Designing a minibinder against Campylobacterales malate dehydrogenase

The site on this malate dehydrogenase from Campylobacterales posed a mixed chemical problem. Lysine-rich helical segments lay beside loops carrying aromatic, aliphatic and polar groups, so a binder had to cover greasy surface without stranding charges away from water. The binding effects described here are plausible, but they and the structures behind them are predictions that were never measured.

The target sequence, possibly a single domain of the enzyme: MGFKPRRRNPIVQLRPRQISYEEGGRHITLLSLNRDTMEIEVEIKEGNVSTVVSDFPFAHLPKKIKKEINPL

The starting design, a 94-residue minibinder that faced the site mainly with its strands: SMIIYIDDDGRLVAELPDLNIDIVFIGNDAWAFDYDKDLAYDIDLDTYEYDVWSVKEDDDGNLIATLTDLADDPDVKATVEMAIKAIDIALAAQ

A model of the two together, with the target as the first chain:
Amino acid sequence: MGFKPRRRNPIVQLRPRQISYEEGGRHITLLSLNRDTMEIEVEIKEGNVSTVVSDFPFAHLPKKIKKEINPL
Amino acid sequence: SMIIYIDDDGRLVAELPDLNIDIVFIGNDAWAFDYDKDLAYDIDLDTYEYDVWSVKEDDDGNLIATLTDLADDPDVKATVEMAIKAIDIALAAQ
């Protein structure tokens, strides 16, 4: 039997880890990962505007940020 | 040969027993688990770009995936090309 992902609590809370990065004038803070969809809830700050997006693809994260996360 | 089914969690799975690889479709990605190398390939289904993860089990049976720099390794590239062909076949069968 291989090491296929098994169902468990799919939501990983990331806010306590304080993971953030800058991209194209935006400050991106990771809030949670959904392992069932491989999507990240992020807060995006640009200028005076802050938005929360819940469908940010995990694959779009910079590699140095991905290294901090176990997606399985 | 390829074995295609929906698992108990509702995920599409394609098993490639001759290669010792299982492919699990999760969201807009296919994760190919290469048991001979203890690697997993997270393949984007729109672009076929991929990352390579080292995979191990902890003492509780949880999977630990760690990002590697192996995406340009020739053996990895060859394996991912075979996985992509299998992905195309599995999706066409749906």
């Amino acid at each position: 039997m291989g090491f296929k992902p098994r169902r468990r609590n799919p939501i990983v809370q990331l806010r306590p880890r304080q993971i953030s990065y800058e991209e194209g004038g935006r400050h991106i803070t990771l809030l949670s990962l959904n392992r069932d969809t491989m999507e990240i809830e992020v807060e995006i700050k640009e200028g005076n505007v802050s938005t929360v997006v819940s469908d940010f693809p995990f694959a779009h994260l910079p590699k140095k940020i991905k290294k901090e996360i176990n997606p399985l | 040969s390829m074995i295609i089914y929906i698992d108990d969690d509702g995920r599409l799975v394609a098993e490639l027993p001759d290669l010792n690889i299982d492919i699990v479709f999760i969201g807009n990605d296919a994760w190919a688990f290469d048991y001979d190398k203890d690697l997993a390939y997270d393949i984007d289904l729109d672009t076929y770009e991929y990352d390579v993860w080292s995979v191990k089990e902890d003492d509780d049976g949880n999977l630990i995936a760690t990002l590697t720099d192996l995406a340009d390794d020739p053996d990895v590239k060859a394996t991912v090309e075979m996985a992509i062909k299998a992905i195309d076949i599995a999706l066409a069968a749906q």

The first trial, I64→M on strand 7, left computed binding about the same. Both side chains only grazed the target's N70, so the more flexible methionine apparently found nothing new to hold. The starting sequence remained the working design.

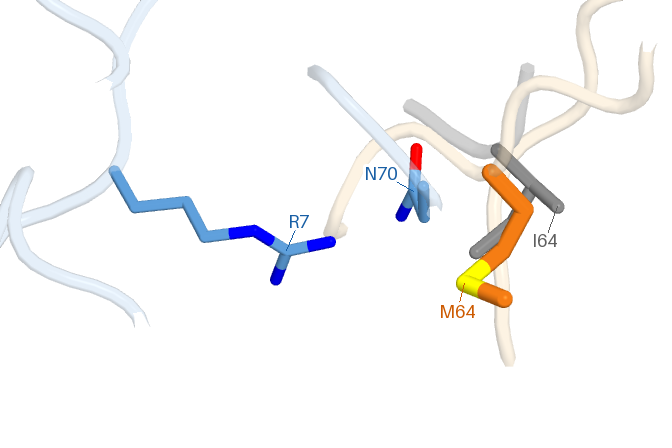
I64→M beside target R7 and N70, with the old side chain gray, the new one orange and target residues blue. In every panel, a dashed line is a polar contact in that particular model; the text follows the consensus of the predictions, so the two can differ.

D42→H, on strand 5, was predicted to boost binding. The aspartate had brushed target M38 and F58, and histidine kept those light contacts while also reaching A59. Removing a negative charge from beside this nonpolar patch may have mattered more than the added touch. The swap entered the working design.

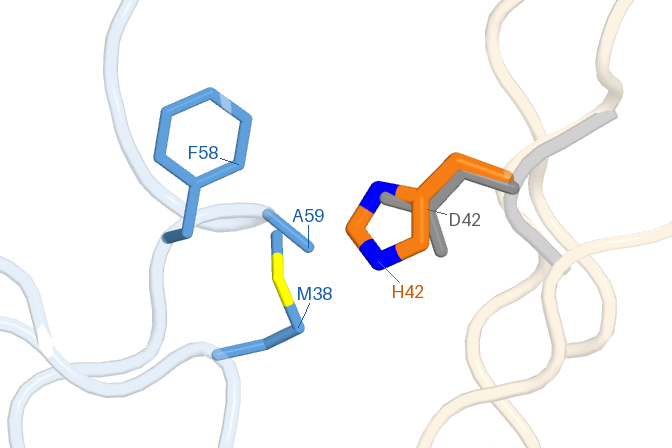
D42→H with target M38, F58 and A59.

With F33→I on strand 4, computed binding went down. The phenylalanine had rested against target F3, P5 and L72, whereas isoleucine reached only F3, probably lacking the span of the ring. Binder E15 and D22 also lost their salt bridges to target K4, and new contacts with target G2 and F3 did not appear to compensate. Phenylalanine stayed.

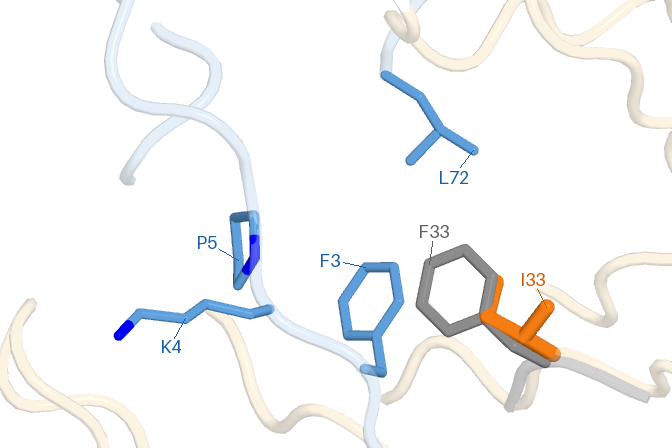
F33→I among target F3, K4, P5 and L72.

The pair D22→E/V55→A was expected to hurt and was dropped. On strand 3, glutamate preserved the salt bridge to target K4, which traded binder E15 for binder D7 as another partner. On strand 6, alanine still met target F3 but lost the valine's contact with L72. That lost nonpolar cover was a likely cause, although neither swap was tested alone.

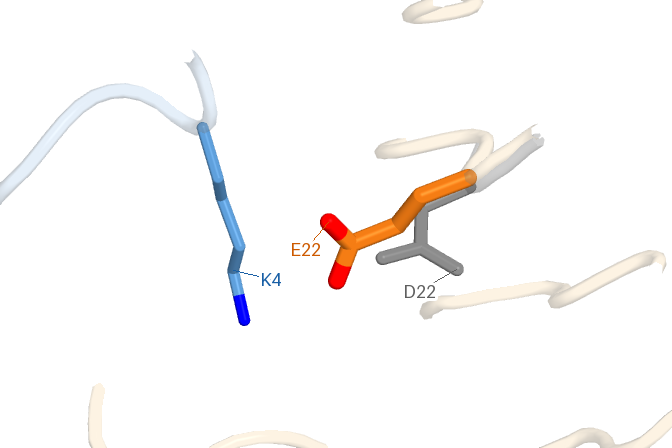
D22→E next to target K4.

D29→A/I64→S was predicted to diminish binding. Alanine on strand 4 gave up the aspartate's faint contact with target M38, while serine skimmed target N70 much as isoleucine had. Such small differences did not explain the result, and the working design was unchanged.

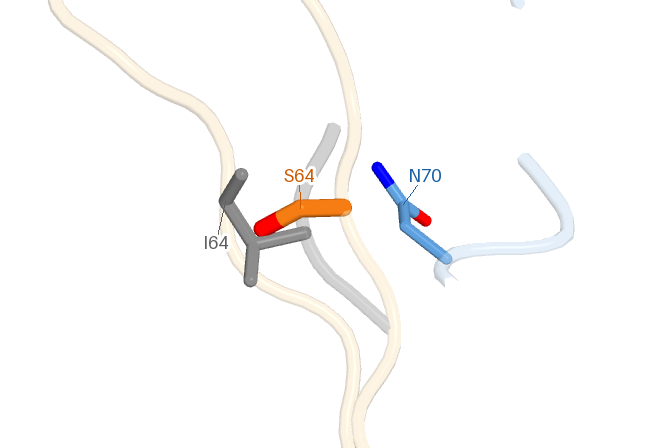
I64→S next to target N70.

Computed binding fell sharply with A65→Q on strand 7. The alanine had made a backbone hydrogen bond to target N70 and nestled against P71 and L72. Glutamine kept all of this and added a hydrogen bond to the backbone of target L72, but binder E15 and D22 lost their salt bridges to target K4. The longer side chain may have shifted the way the partners sat together. Alanine was retained.

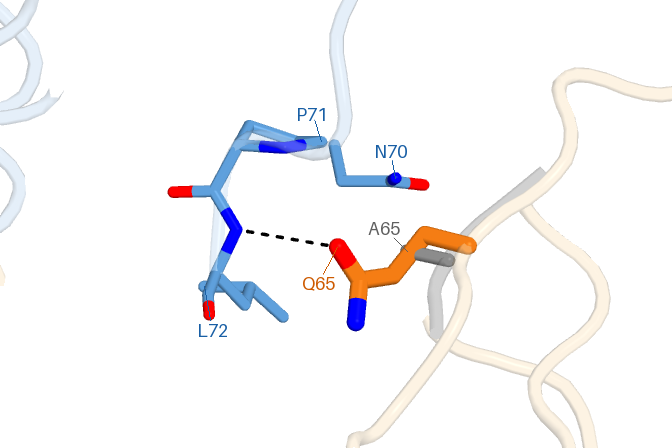
A65→Q with target N70, P71 and L72.

D29→N/H42→L was expected to help, and it became the working design. Asparagine stayed in glancing contact with target M38. Leucine replaced the histidine's loose contacts with firm packing against target F58, although binder W31 lost touch with target M38. An aliphatic side chain on an aromatic ring was a plausible source of the gain, but the trial did not separate it from the charge removed at position 29.

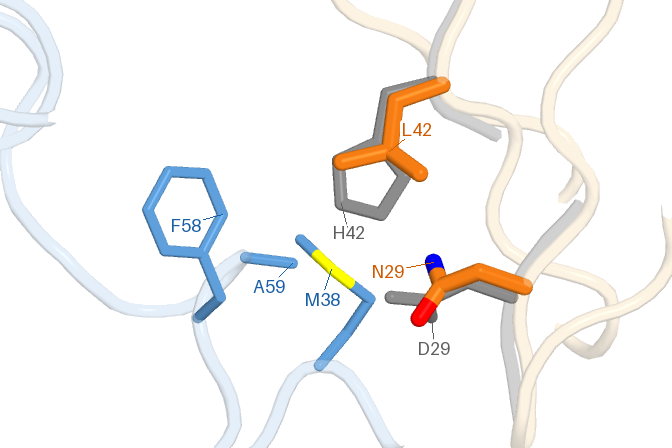
H42→L and D29→N near target M38, F58 and A59.

W53→M/A65→T was predicted to diminish binding greatly. On strand 6, methionine held on to target F58 and P71 but lost the tryptophan's contact with K66, which now lay against binder D51. Threonine still hydrogen-bonded to target N70 and touched L72, but the alanine's backbone bond and its contact with target P71 were gone. Either the missing ring or a branched side chain in a tight spot could have been responsible. Neither swap was kept.

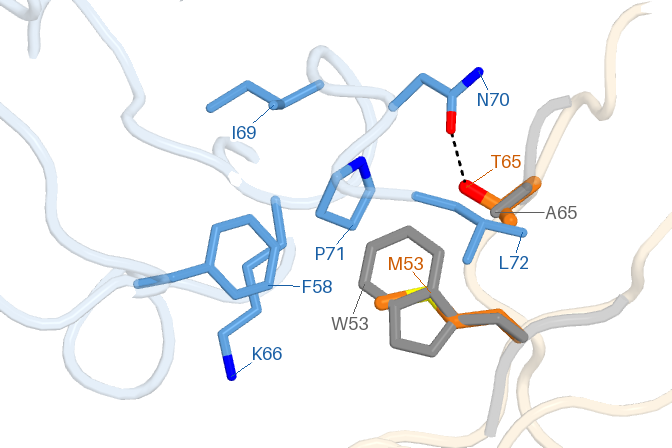
A65→T and W53→M with target F58, K66, N70, P71 and L72.

For W31→L/D51→R, computed binding went far down, and the pair was discarded. The tryptophan on strand 4 had covered target P71 and L72, and the aspartate on strand 6 had formed a salt bridge with target K66. The variant could not be placed reliably on the target, so its contacts were unknown. Arginine would presumably repel the nearby lysines, and leucine would offer less surface than tryptophan.

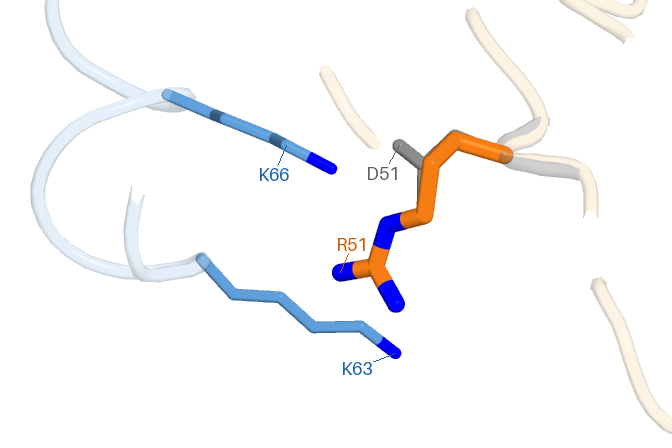
D51→R near target K63 and K66, with the variant laid onto the earlier design's pose.

I64→T/L67→E, both on strand 7, was expected to hurt badly. The isoleucine had been marginal beside target N70, but the leucine had lain against target K63 and K67. No trustworthy arrangement of the new complex emerged. Glutamate might seem a natural partner for lysines, yet their long hydrocarbon stems may have suited leucine better, an inference clouded by the second swap. The working design stood.

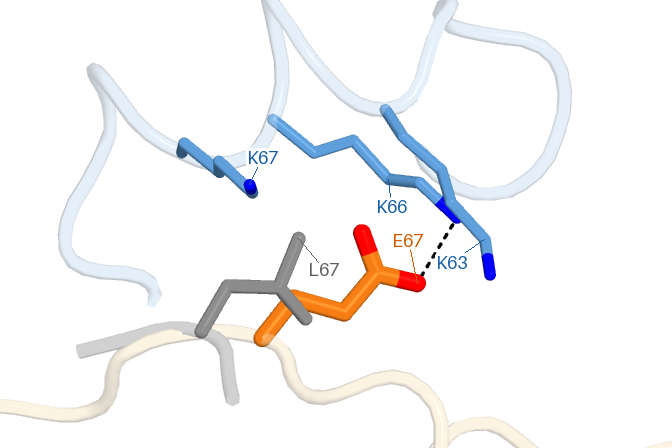
L67→E with target K63, K66 and K67.

F33→I, now made in the design carrying N29 and L42, was again predicted to diminish binding and was not adopted. Isoleucine once more kept target F3 and lost P5 and L72. No other contacts changed this time, which supported the idea that the ring's reach mattered in itself.

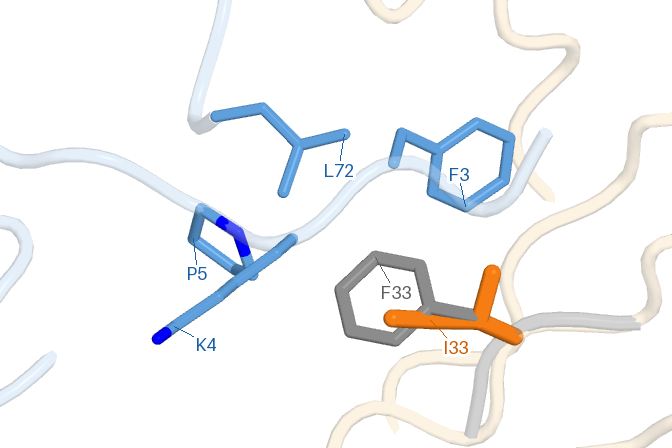
F33→I beside target F3, K4, P5 and L72.

The combination I26→V/F33→I made little difference to computed binding. Position 33 lost all steady contact, and binder V55, L63 and A65 each shed some packing. On strand 3, however, valine touched target D36 and M38 where isoleucine had touched D36 and T37. Binder G27 gained a backbone-to-backbone hydrogen bond with target D36, and binder N29 settled against target M38. A closer fit on that side may have offset the missing ring. The working design did not change.

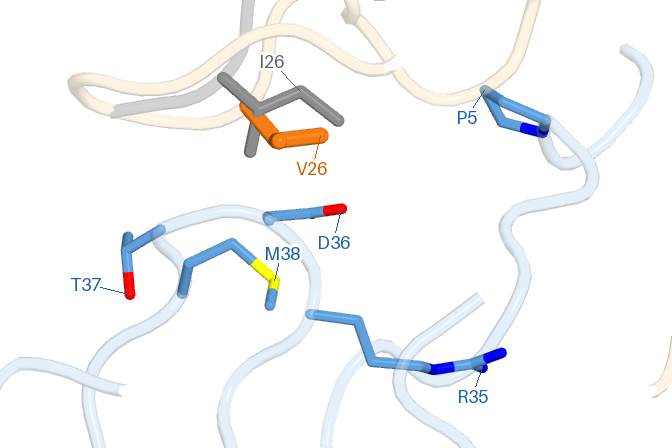
I26→V with target P5, R35, D36, T37 and M38.

Computed binding went up with D44→W/Y48→H. The aspartate on strand 5 had made no lasting contact, whereas tryptophan reached target P57 and A59, and binder D51 added packing to its salt bridge with target K66. Position 48, on strand 6, had no steady contact before or after. The broad indole on small nonpolar residues was the likelier contributor, though it was not tested alone. Both swaps were carried forward.

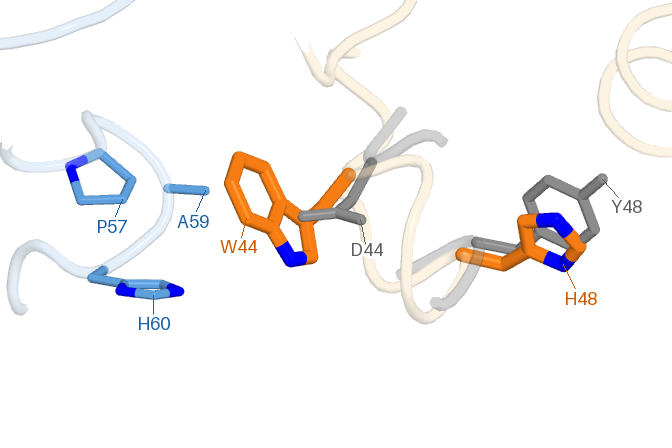
D44→W and Y48→H with target P57, A59 and H60.

D51→I was predicted to diminish binding severely. Isoleucine found target F58 and A59 but forfeited the salt bridge to K66. Binder L42 and W44 lost target F58 and P57 respectively, and new hydrogen bonds to the backbone of target F3 and T37 did not seem to repay the cost. Together with the arginine variant, this suggested that the position needed its negative charge. Aspartate stayed.

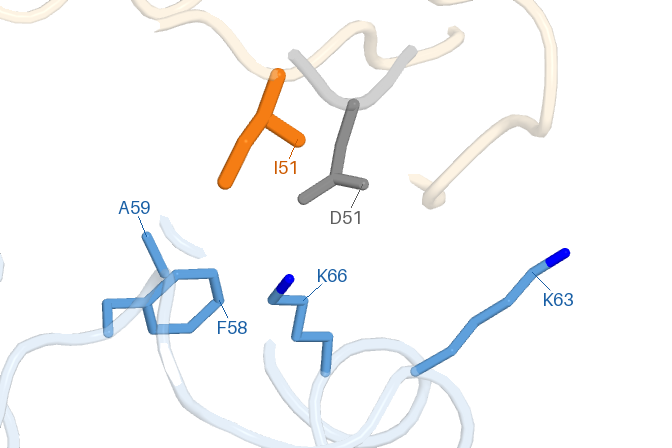
D51→I among target F58, A59, K63 and K66.

N29→H was expected to hurt. Histidine pressed against target D36 and M38, where asparagine had lightly touched T37, M38 and A59. Meanwhile binder I26, L42 and W44 lost target T37, F58 and P57 respectively, so the local gain seemed to come at the expense of packing elsewhere. The swap was set aside.

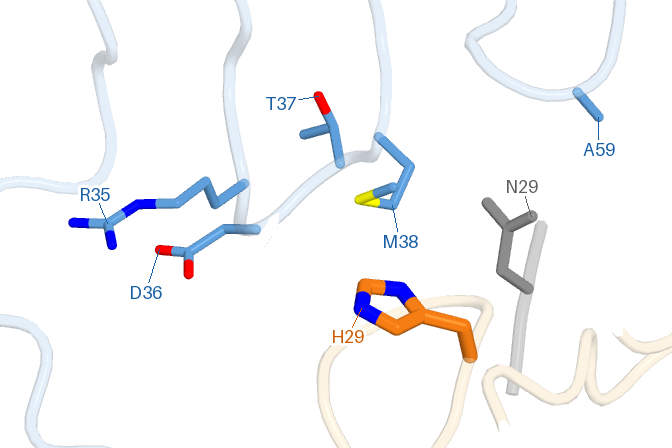
N29→H with target D36, T37, M38 and A59.

A65→W sent computed binding steeply down and was rejected. The model gave no dependable placement for this variant. Tryptophan was probably too bulky for the space where alanine met target P71 and L72 and bonded to N70, a reading consistent with the glutamine and threonine variants.

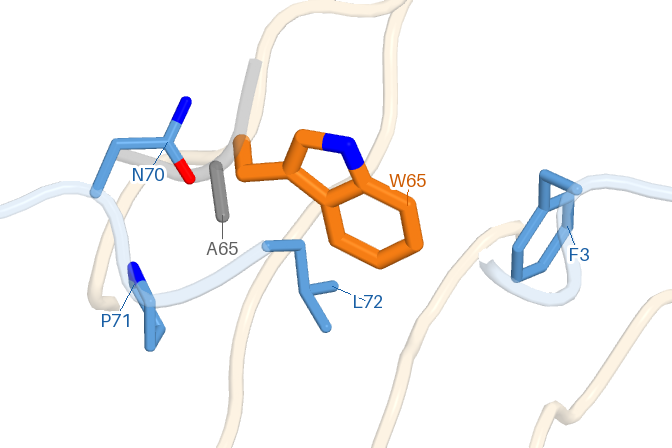
A65→W with target F3, N70, P71 and L72.

The best design overall came from the thirteenth trial and carried D29→N/D42→L/D44→W/Y48→H relative to the start. It was predicted to bind far better than the starting design, and its interface was modelled with confidence.

Its sequence: SMIIYIDDDGRLVAELPDLNIDIVFIGNNAWAFDYDKDLAYLIWLDTHEYDVWSVKEDDDGNLIATLTDLADDPDVKATVEMAIKAIDIALAAQ

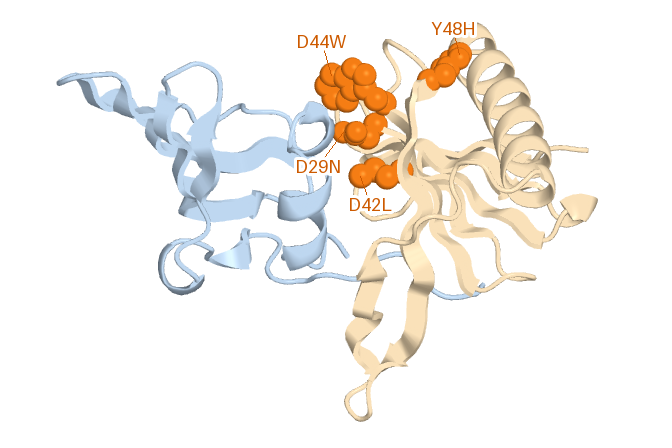
The whole final complex, with the target pale blue, the binder pale orange and side chains that differ from the start as orange spheres.

The predictions favored a largely nonpolar binder face with a well-placed acid, D51, paired with target K66. Binder W31, F33, Y35, V55 and L63 covered the surface formed by target G2, F3, P5, P71 and L72, while the backbones of binder L63 and A65 bonded to target N70. Binder L42 and W53 met target F58, binder W44 extended the cover to target P57 and A59, binder L67 lay along target K63 and K67, and binder I26 rested on target D36 and T37. Several of these preferences rested on paired swaps or on contacts alone. The clearest things to avoid were a side chain larger than alanine at binder position 65 and loss of the acid at 51. The predictions also disfavored aspartate at 42, histidine at 29, and isoleucine at 33 unless valine at 26 accompanied it.